The target was a type 12 methyltransferase from Desulfonatronovibrionaceae, or possibly one domain of it, and the binder was an antibody Fv.

Target sequence: MQQHNASEPAGILKKHLHLFTASPLPGPVLDLACGSGRNGLFLAEQGLEVYFWDRDQSGLQKIHDLALEKKLKVHTKEVDLEAESESTLPPSFFGAVLVFRYLHRPLLPDIKNTLKPGGIIVYETFTSSQALLGRPTNPDFLLRDRELYSWFQDWEILHYFEGKTEAPQEYLAGLIARKPS

Starting Fv: VH: DVQLQESGPSLVKPSQTLSLTCSVTGDPIALGSWSWIRKFPGNRLEYMGYVSKEGITSYNPSLKSRISITRDTSKNQYYLDLNSVTTEDTATYYCANLNNFYWGQGTLVTVSA VL: DIVLTQSPATLSVTPGNSVSLSCRASQSVRYDFHWYQQKSHESPRLLIKYARVRDSGIPSRFRGRGRGTRFRLSINSVETEDFGMYFCQQGREYPYTFGGGTKLEIK

Predicted starting complex, target first:
């Protein structure tokens, strides 16, 4: 049976899988604004415990159903991360956070605080030059020059890329960083 | 740490060109967008313009063709030239990166005969 | 240009009391809204970025709220070091613009 919404996990995650598997994370993984959950599911298939947070309940239900079928350690939560209420992210709980194709600048302190010391952030999304390719063009979804780097410059930077990719052509910034102890 | 430092004259005569240098350490200027801001007597702040990582400039229309912002990536410096100054251009001038919130210390420039 | 209107122009307060400063934008800036403090003969100091995010090293008594066109800066239990000028700034649309300032002074 062919899977719906099948897409490859992000290259940055595949290339750095050893960061998640070579030694234990200090807590579970969060796939934040997870969409279809391909990145979090990739890690769950390695035996990791993964939380999936998104506002699209139908997508979360599909992730939950697949996790039951494959006996994966998965938790789902419907949440509006952009609500004006107080933070919904628990402090010092996750061992890793994945943020892909998502940007809400006011959430940055909550993202940082939800990681345990020694935890890992993987953050990859479009930069302002992506508007030249026509999609997305909304500046709310586009990182400014060096913005992602500057957010985590006091953390241990394990990987950083900012620029144009090929196949497909995109303008991205991608970062992997470890939270200081 | 990224640090910005303004340098240039503190006194300029009317009709002359005001020229300032911003020296940046801790990040290559070729990778970011860099701006000039001034604060007038009476505490009004004005964004003057920027130069992008591609070398493209954008200027506040209030300054029209009087302003030029240039850079030298090999020296990690960028520059302000403001032509045909009057006493109304007396202000504290700051170099800054407002996308990443870096500010210089500011330099007071007085335009007086 | 997006016009930022700060109120009040001057705010007199006894240390230990709490205050709130307002800034209104002439059109929506969503979250691209920042607060600065500036003391005499110093450069602007970023307090709050993106409407509600305290910059590194900013005390928790400073809080930002709002989005769109209406923004507030609250200072709980004002300390003597807090006196000075406060400016709002929009980072949504070039040219970036600043408010006219609020002077916080001792009563």
């Amino acid at each position: 049976m062919q899977q719906h919404n099948a897409s490859e996990p992000a290259g940055i995650l595949k290339k750095h899988l050893h960061l998640f598997t070579a030694s234990p994370l200090p807590g579970p993984v969060l796939d934040l604004a997870c969409g279809s959950g391909r990145n979090g599911l990739f890690l769950a298939e390695q035996g990791l415990e993964v939380y999936f947070w998104d506002r699209d309940q139908s997508g979360l239900q599909k992730i939950h159903d697949l996790a039951l079928e494959k006996k994966l350690k998965v938790h789902t939560k419907e949440v509006d991360l952009e609500a004006e209420s107080e933070s919904t992210l628990p402090p010092s709980f996750f061992g890793a956070v994945l943020v892909f194709r998502y940007l809400h600048r006011p959430l940055l302190p909550d993202i940082k605080n939800t990681l345990k010391p020694g935890g890992i952030i993987v953050y990859e999304t479009f930069t302002s030059s992506q508007a030249l390719l026509g999609r997305p063009t909304n500046p709310d979804f586009l990182l400014r020059d060096r913005e992602l780097y500057s957010w985590f410059q006091d953390w241990e930077i394990l990987h950083y890329f900012e620029g144009k990719t090929e196949a497909p052509q995109e303008y991205l910034a991608g970062l992997i960083a470890r939270k200081p102890s | 740490d990224v640090q910005l430092q303004e340098s240039g004259p503190s006194l300029v005569k009317p009709s002359q060109t005001l020229s300032l240098t911003c020296s940046v350490t801790g990040d290559p200027i070729a990778l970011g967008s860099w701006s000039w801001i001034r604060k007038f007597p009476g505490n009004r702040l004005e964004y003057m313009g920027y130069v992008s990582k591609e070398g493209i400039t954008s200027y506040n229309p209030s300054l029209k063709s009087r302003i030029s912002i240039t850079r030298d990536t090999s020296k990690n410096q960028y520059y302000l030239d403001l032509n045909s100054v009057t006493t109304e251009d007396t202000a504290t001038y700051y170099c800054a990166n407002l996308n990443n919130f870096y500010w210089g210390q500011g330099t007071l420039v007085t335009v007086s005969a | 240009d997006i016009v930022l209107t700060q109120s009040p122009a001057t705010l007199s307060v006894t240390p230990g009391n709490s205050v709130s400063l307002s800034c209104r934008a002439s059109q929506s800036v969503r979250y691209d809204f920042h607060w600065y403090q500036q003391k005499s003969h110093e450069s602007p100091r970023l307090l709050i970025k993106y409407a509600r995010v305290r910059d590194s090293g900013i005390p928790s008594r400073f809080r930002g709220r709002g989005r769109g066109t209406r923004f507030r800066l609250s200072i709980n239990s004002v300390e003597t070091e807090d006196f000075g000028m406060y400016f709002c700034q929009q980072g949504r649309e070039y040219p970036y613009t600043f408010g006219g300032g609020t002077k916080l002074e001792i009563k």

The site centered on two stretches of the target, His104 to Pro109 and Asn138 to Gln153, which mixed helix and loop and carried both positive and negative charges. Below, binder residues are marked VH or VL and numbered sequentially along each chain, and unmarked residues belong to the target. The parent sequence is the best design at that point. All structures and binding outcomes here were predicted, not measured.

## Trial 1: VL 30, 50 and 92

VL Arg30Lys and VL Arg92His replaced two salt-bridge partners of Asp140, while VL Tyr50Trp replaced a ring that lay against Arg105 and hydrogen-bonded to Glu147. With these applied, predicted binding weakened, and the parent sequence stayed.

VL Lys30 kept its bridge, but VL His92 only grazed Asp140. VL Trp50 packed against Arg105, Pro106 and Arg144 without bonding to Glu147. The lost polar contacts may have outweighed the extra packing and a new bridge from VH Lys53 to Glu162.

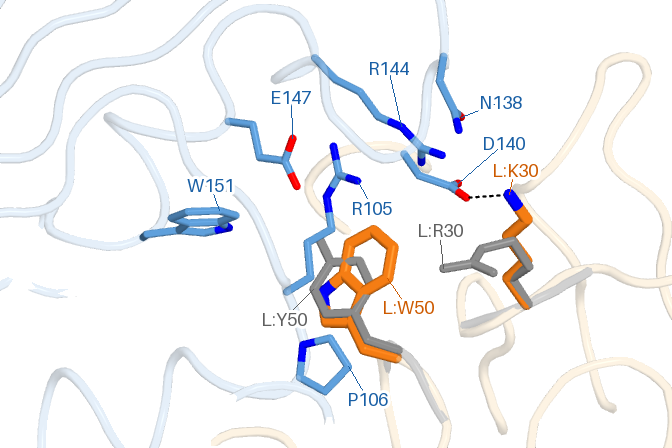
VL Tyr50Trp and VL Arg30Lys near Arg105, Asp140 and Glu147, with old side chains gray, new ones orange and target residues blue. Dashes in these pictures mark polar contacts in a single prediction; the discussion ignores those that don't recur across predictions.

## Trial 2: VH 32 and 100, VL 94

VH Gly32Asn changed a residue that brushed Asp145, VH Asn100Leu one that hydrogen-bonded to Ser150 and the Asp145 backbone, and VL Tyr94Phe one with no steady contact. Swapping these in gave a stronger predicted binder, which became the parent sequence.

VH Asn32 took over the backbone bond and packed on Asp145, while VH Leu100 settled against Arg146, Glu147 and Ser150. VL Phe94 stayed clear. The VH pair plausibly added packing while preserving a polar anchor, though neither was tested alone.

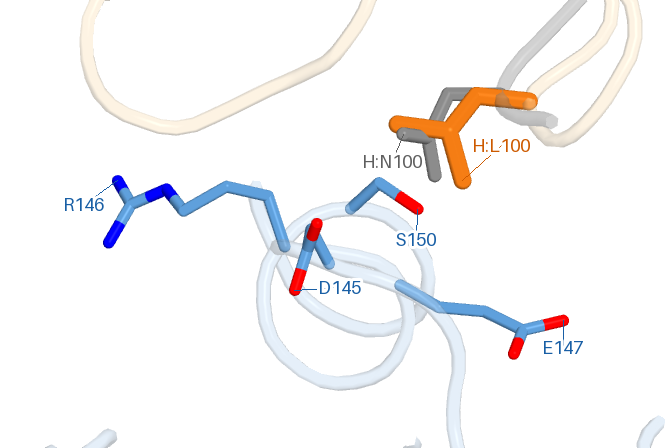
VH Asn100Leu beside Asp145, Arg146, Glu147 and Ser150.

## Trial 3: VL 50, 53 and 92

VL Tyr50Asn removed the ring touching Arg105, Pro106 and Glu147, VL Val53Tyr enlarged a residue resting on Pro106 and Pro109, and VL Arg92Gln neutralized a partner of Asp140. Predicted binding fell sharply, and the mutations were dropped.

No reliable complex emerged. Lost ring packing, crowding at the prolines and the missing charge were all possible causes.

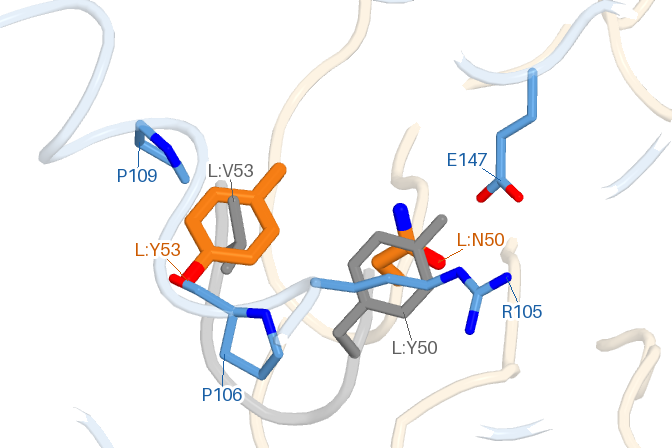
VL Tyr50Asn and VL Val53Tyr near Arg105, Pro106, Pro109 and Glu147.

## Trial 4: VH 27, VL 52 and 91

VH Asp27Ile removed a salt bridge to Arg146. VL Arg52Tyr changed a residue skimming Glu84, Ser85, His104 and Pro106, and VL Gly91Pro one skimming Arg144. The model marked this as a much worse binder, so the parent sequence stood.

Its placement was uncertain. Isoleucine cannot pair with a charge, and proline may have distorted CDR-L3.

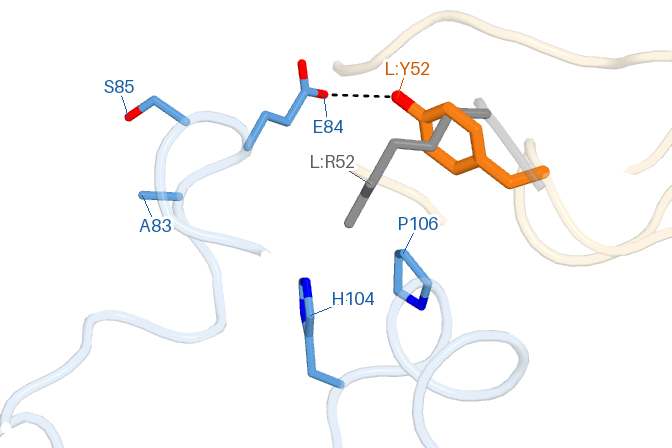
VL Arg52Tyr near Glu84, Ser85, His104 and Pro106.

## Trial 5: VH 27 and 102, VL 31

VH Asp27Asn neutralized the partner of Arg146, VH Tyr102Ile altered a faint contact with Ser150 and Gln153, and VL Tyr31Trp enlarged the ring on His104 and Pro106. Once these were applied, expected binding weakened greatly, and none was kept.

With no dependable pose to inspect, the lost charge and the bulkier ring could only be suspects.

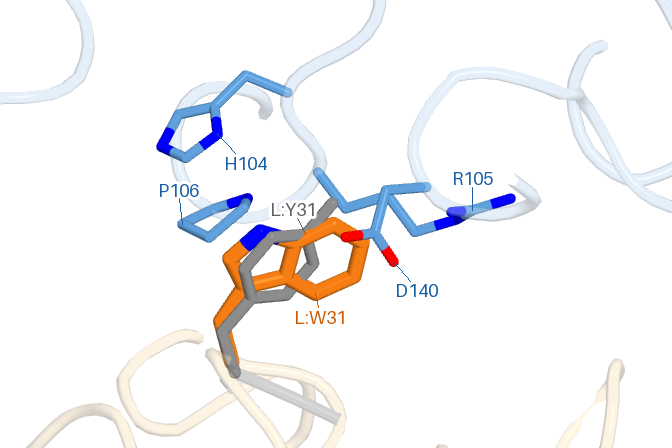
VL Tyr31Trp beside His104, Arg105, Pro106 and Asp140.

## Trial 6: VH 99

VH Asn99Trp replaced a side chain packed against Arg144. The swap left an about equally good predicted binder, and the parent sequence was retained.

Tryptophan leaned on the same arginine and found no new partner, suggesting room for bulk but little reward for it.

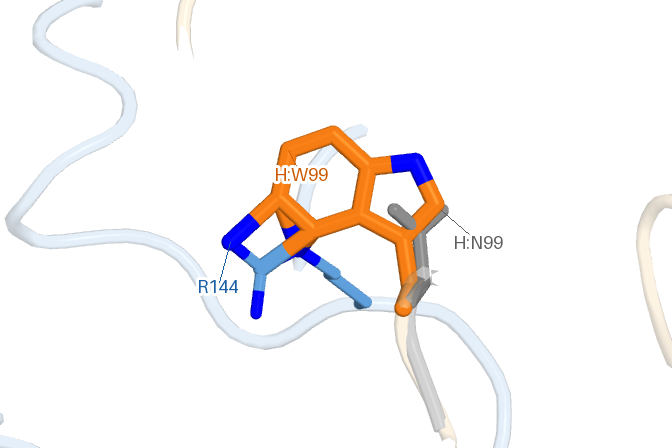
VH Asn99Trp next to Arg144.

## Trial 7: VH 31

VH Leu31Gln put a polar side chain where leucine had packed on Arg146. Modelled binding went down, and leucine stayed.

Glutamine made only glancing contact with Asp145 and Arg146. Arginine has a hydrocarbon stem and a flat face, which probably suited a nonpolar neighbor better.

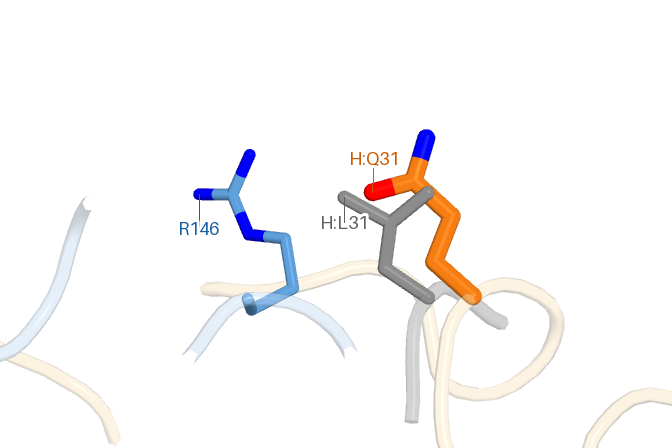
VH Leu31Gln next to Arg146.

## Trial 8: VL 30, 50 and 91

VL Arg30Ala removed a bridge to Asp140, VL Tyr50Arg replaced the ring by Arg105, Pro106 and Glu147, and VL Gly91Phe added bulk at a light contact with Arg144. The prediction was for far poorer binding, and the set was discarded.

The Fv had no convincing pose. A positive charge beside Arg105 might have been repelled, and phenylalanine might not have fitted.

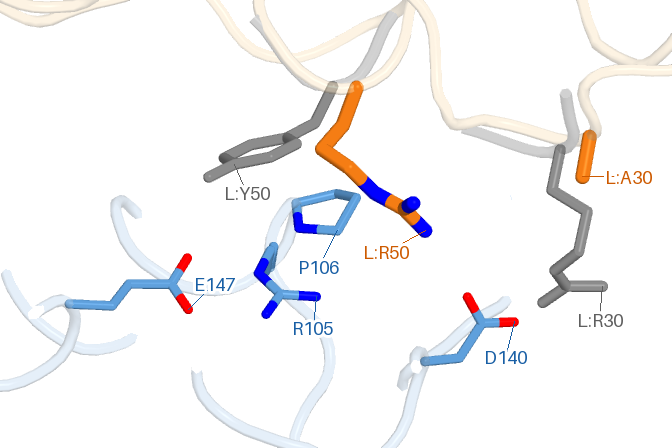
VL Tyr50Arg and VL Arg30Ala, laid onto the earlier design's pose, near Arg105, Pro106, Asp140 and Glu147.

## Trial 9: VH 32, VL 32 and 91

VH Asn32Arg replaced the partner of the Asp145 backbone. VL Asp32Val removed an acid that bridged to Arg144 but sat near Asp140, and VL Gly91Leu enlarged the glycine by Arg144. Together they weakened predicted binding severely and were rejected.

No trustworthy contacts could be read, though larger residues at VH 32 and VL 91 may have crowded the interface.

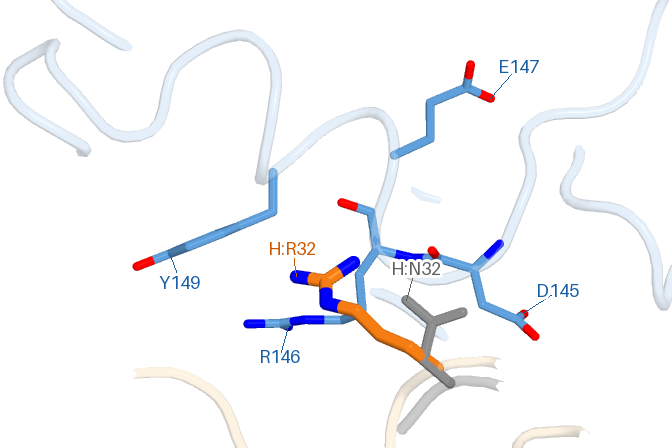
VH Asn32Arg, laid onto the earlier design's pose, near Asp145, Arg146, Glu147 and Tyr149.

## Trial 10: VH 99 and 100, VL 50

VH Asn99Trp returned beside Arg144. VH Leu100Glu put an acid where leucine touched Arg146, Glu147 and Ser150, and VL Tyr50Phe removed the hydroxyl that bonded to Glu147. This made a far weaker predicted binder, leaving the parent sequence in place.

The pose was unresolved. Since tryptophan alone had been tolerated, suspicion fell on the other two, which could have left Glu147 without its donor and facing a like charge.

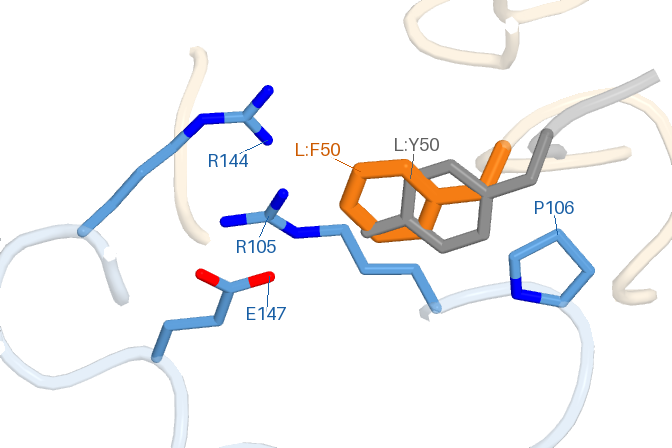
VL Tyr50Phe near Arg105, Pro106, Arg144 and Glu147.

## Trial 11: VL 32

VL Asp32Asn neutralized the acid that bridged to Arg144 while lying close to Asp140. Computed binding went up, and this became the parent sequence.

Asparagine touched both residues only lightly. Relief from repulsion by Asp140 apparently outweighed the lost bridge, a reminder to judge a charge by all its neighbors.

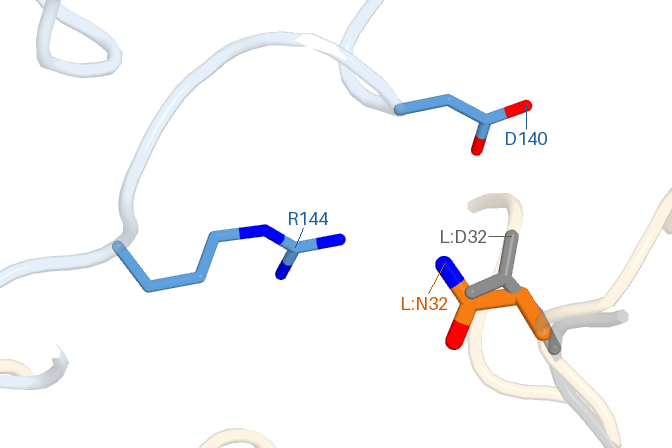
VL Asp32Asn near Asp140 and Arg144.

## Trial 12: VL 30, 31 and 92

VL Arg30Asp and VL Arg92Ile removed both bridges to Asp140, and VL Tyr31Gln took the ring off His104 and Pro106. The model judged binding much worse, and nothing was carried forward.

It could not place the Fv with confidence. Asp140 would have lost its positive partners and regained an acidic neighbor, possibly compounding the loss of the ring.

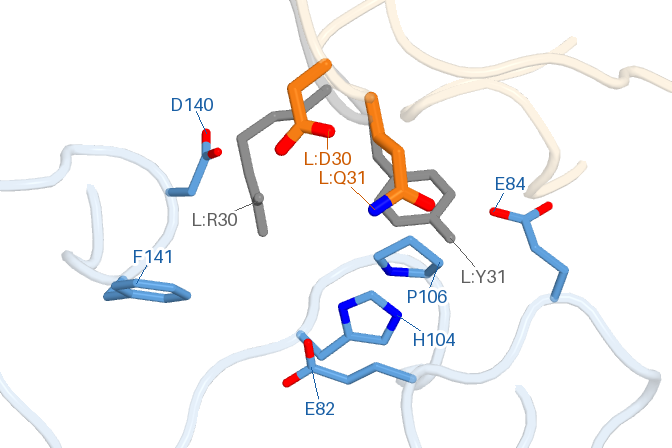
VL Tyr31Gln and VL Arg30Asp, laid onto the earlier design's pose, near His104, Pro106 and Asp140.

## Trial 13: VL 30, 33 and 51

VL Arg30Ser shortened a salt-bridge partner of Asp140, while VL Phe33Leu and VL Ala51Gly changed residues with no steady target contact. With these applied, predicted binding strengthened, and all three entered the parent sequence.

VL Ser30 hydrogen-bonded to Asp140, and VL Tyr31 gained a hydrogen bond to Arg105. VL Leu33 and VL Gly51 stayed off the target. The smaller residues may have let the loops settle better, but their contributions could not be separated.

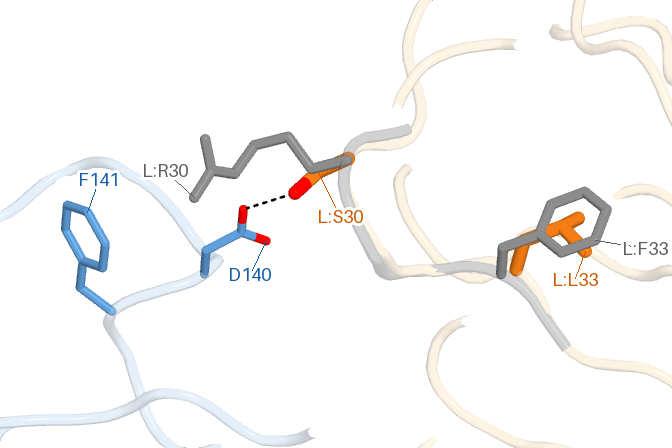
VL Arg30Ser and VL Phe33Leu, shown with Asp140 and Phe141.

## Trial 14: VH 27, 31 and 102

VH Asp27Trp and VH Leu31Phe replaced the salt bridge and the packing partner of Arg146, and VH Tyr102His changed the light contact with Ser150 and Gln153. The swaps gave a weaker predicted binder and were set aside.

Both new aromatics packed on Arg146, with VH Trp27 also reaching Tyr149 and Ser150. However, VH His102 had no steady contact, and VH Leu100 lost Arg146 and Glu147. The added bulk seemingly failed to repay those losses and the missing bridge.

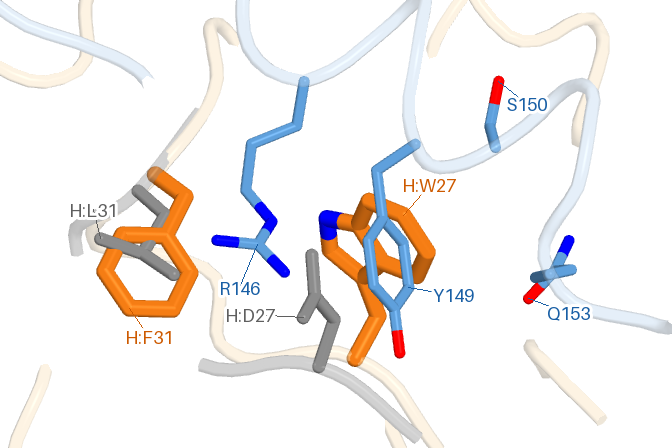
VH Asp27Trp and VH Leu31Phe near Arg146, Tyr149, Ser150 and Gln153.

## Trial 15: VH 32, 53 and 99

VH Asn32Lys and VH Lys53His changed the residues holding Asp145 by its backbone and its charge. VH Asn99Leu replaced one that by now both packed on and hydrogen-bonded to Arg144. Predicted binding dropped steeply, so the parent sequence remained.

VH Lys32 moved to Ser150 and Gln153, VH His53 hydrogen-bonded to Asp145, and VH Leu99 packed on Arg144 and Glu147. Despite further new bonds, the bridges from VH 27 and VH 53 disappeared, and VH Leu100 shifted from Arg146 and Glu147 to Ser150. VH appeared to have slipped into a poorer arrangement.

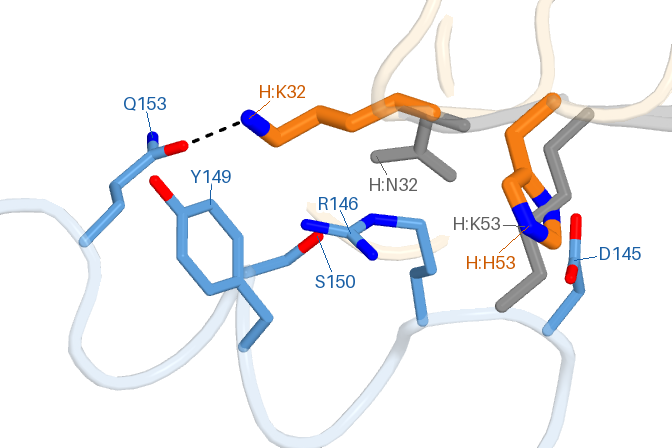
VH Asn32Lys and VH Lys53His near Asp145, Arg146, Ser150 and Gln153, with the old binder laid onto the new pose.

## Trial 16: VH 99, VL 51 and 93

VH Asn99Asp charged the hydrogen-bond partner of Arg144, while VL Gly51Ala and VL Glu93Ser changed residues without steady contacts. The model called this a worse binder, and it was not kept.

VH Asp99 formed a salt bridge with Arg144, and the two VL replacements stayed off the target. VL Asn32 lost a hydrogen bond it had acquired with Asp140, but the contacts did not fully explain the decline.

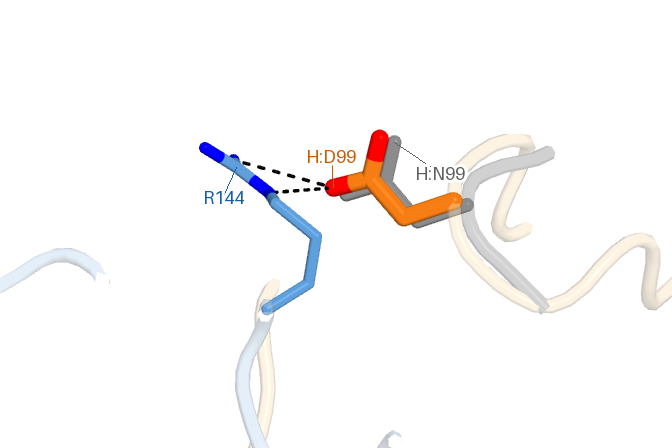
VH Asn99Asp next to Arg144.

## Trial 17: VH 99, VL 31 and 92

VH Asn99Asp was tried again at Arg144, with VL Arg92Lys at the Asp140 bridge and VL Tyr31Ile. That tyrosine packed on His104, Arg105, Pro106 and Asp140, and hydrogen-bonded to Arg105 and the Asp140 backbone. With these applied, expected binding weakened, and the parent sequence held.

VH Asp99 merely packed on Arg144, VL Lys92 had no steady contact, and VL Ile31 kept only Pro106. VL Tyr50 lost its bond to Glu147, while VL Arg52 and VL Arg67 left Pro106 and Glu84. The VL side had probably loosened as a whole.

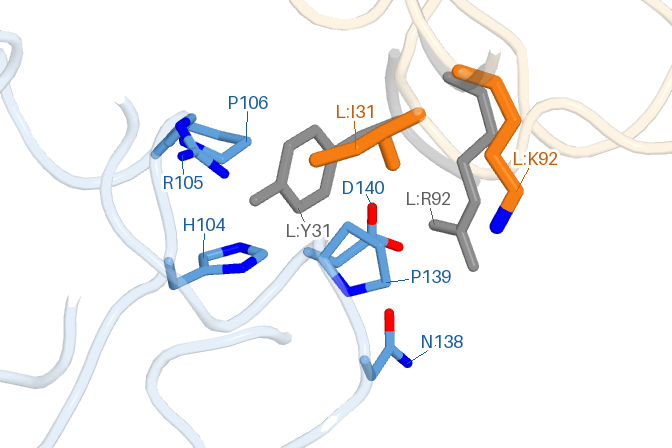
VL Tyr31Ile and VL Arg92Lys near His104, Arg105, Pro106 and Asp140.

## What this target wants

The best design came from trial 13, with a confidently modelled interface and far better predicted binding than the start. It carried VH Gly32Asn and Asn100Leu, plus VL Arg30Ser, Asp32Asn, Phe33Leu, Ala51Gly and Tyr94Phe.

Final Fv: VH: DVQLQESGPSLVKPSQTLSLTCSVTGDPIALNSWSWIRKFPGNRLEYMGYVSKEGITSYNPSLKSRISITRDTSKNQYYLDLNSVTTEDTATYYCANLNLFYWGQGTLVTVSA VL: DIVLTQSPATLSVTPGNSVSLSCRASQSVSYNLHWYQQKSHESPRLLIKYGRVRDSGIPSRFRGRGRGTRFRLSINSVETEDFGMYFCQQGREFPYTFGGGTKLEIK

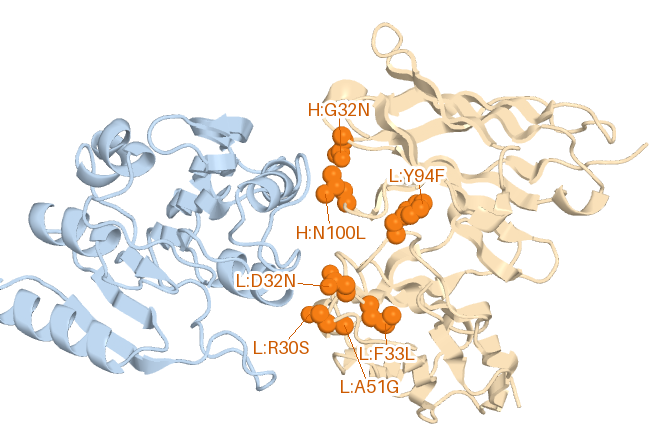
The final complex, with the target pale blue, the binder pale orange and side chains that differ from the start as orange spheres.

On VH, the predictions favored Asp27 and Lys53 as charge partners for the target's Arg146 and Asp145, with VH Asn32 holding the Asp145 backbone. Leucine suited VH 31 and VH 100, packing around Arg146 and Glu147. VH 99 tolerated bulk, though asparagine sufficed against Arg144.

On VL, they favored tyrosines at 31 and 50, combining packing on Arg105 and Pro106 with hydrogen bonds, and a compact VL Val53 on the prolines. The target's Asp140 was best served by VL Arg92 and the small neutral donors VL Ser30 and VL Asn32.

The clearest things to avoid were an acid at VL 32 and glutamine at VH 31, each isolated by a single mutation. Replacing either tyrosine, VH Asp27 or VL Arg92, enlarging VL Gly91, or putting a long basic residue at VH 32 always accompanied weaker predicted binding, but only in combinations, so those warnings were less certain.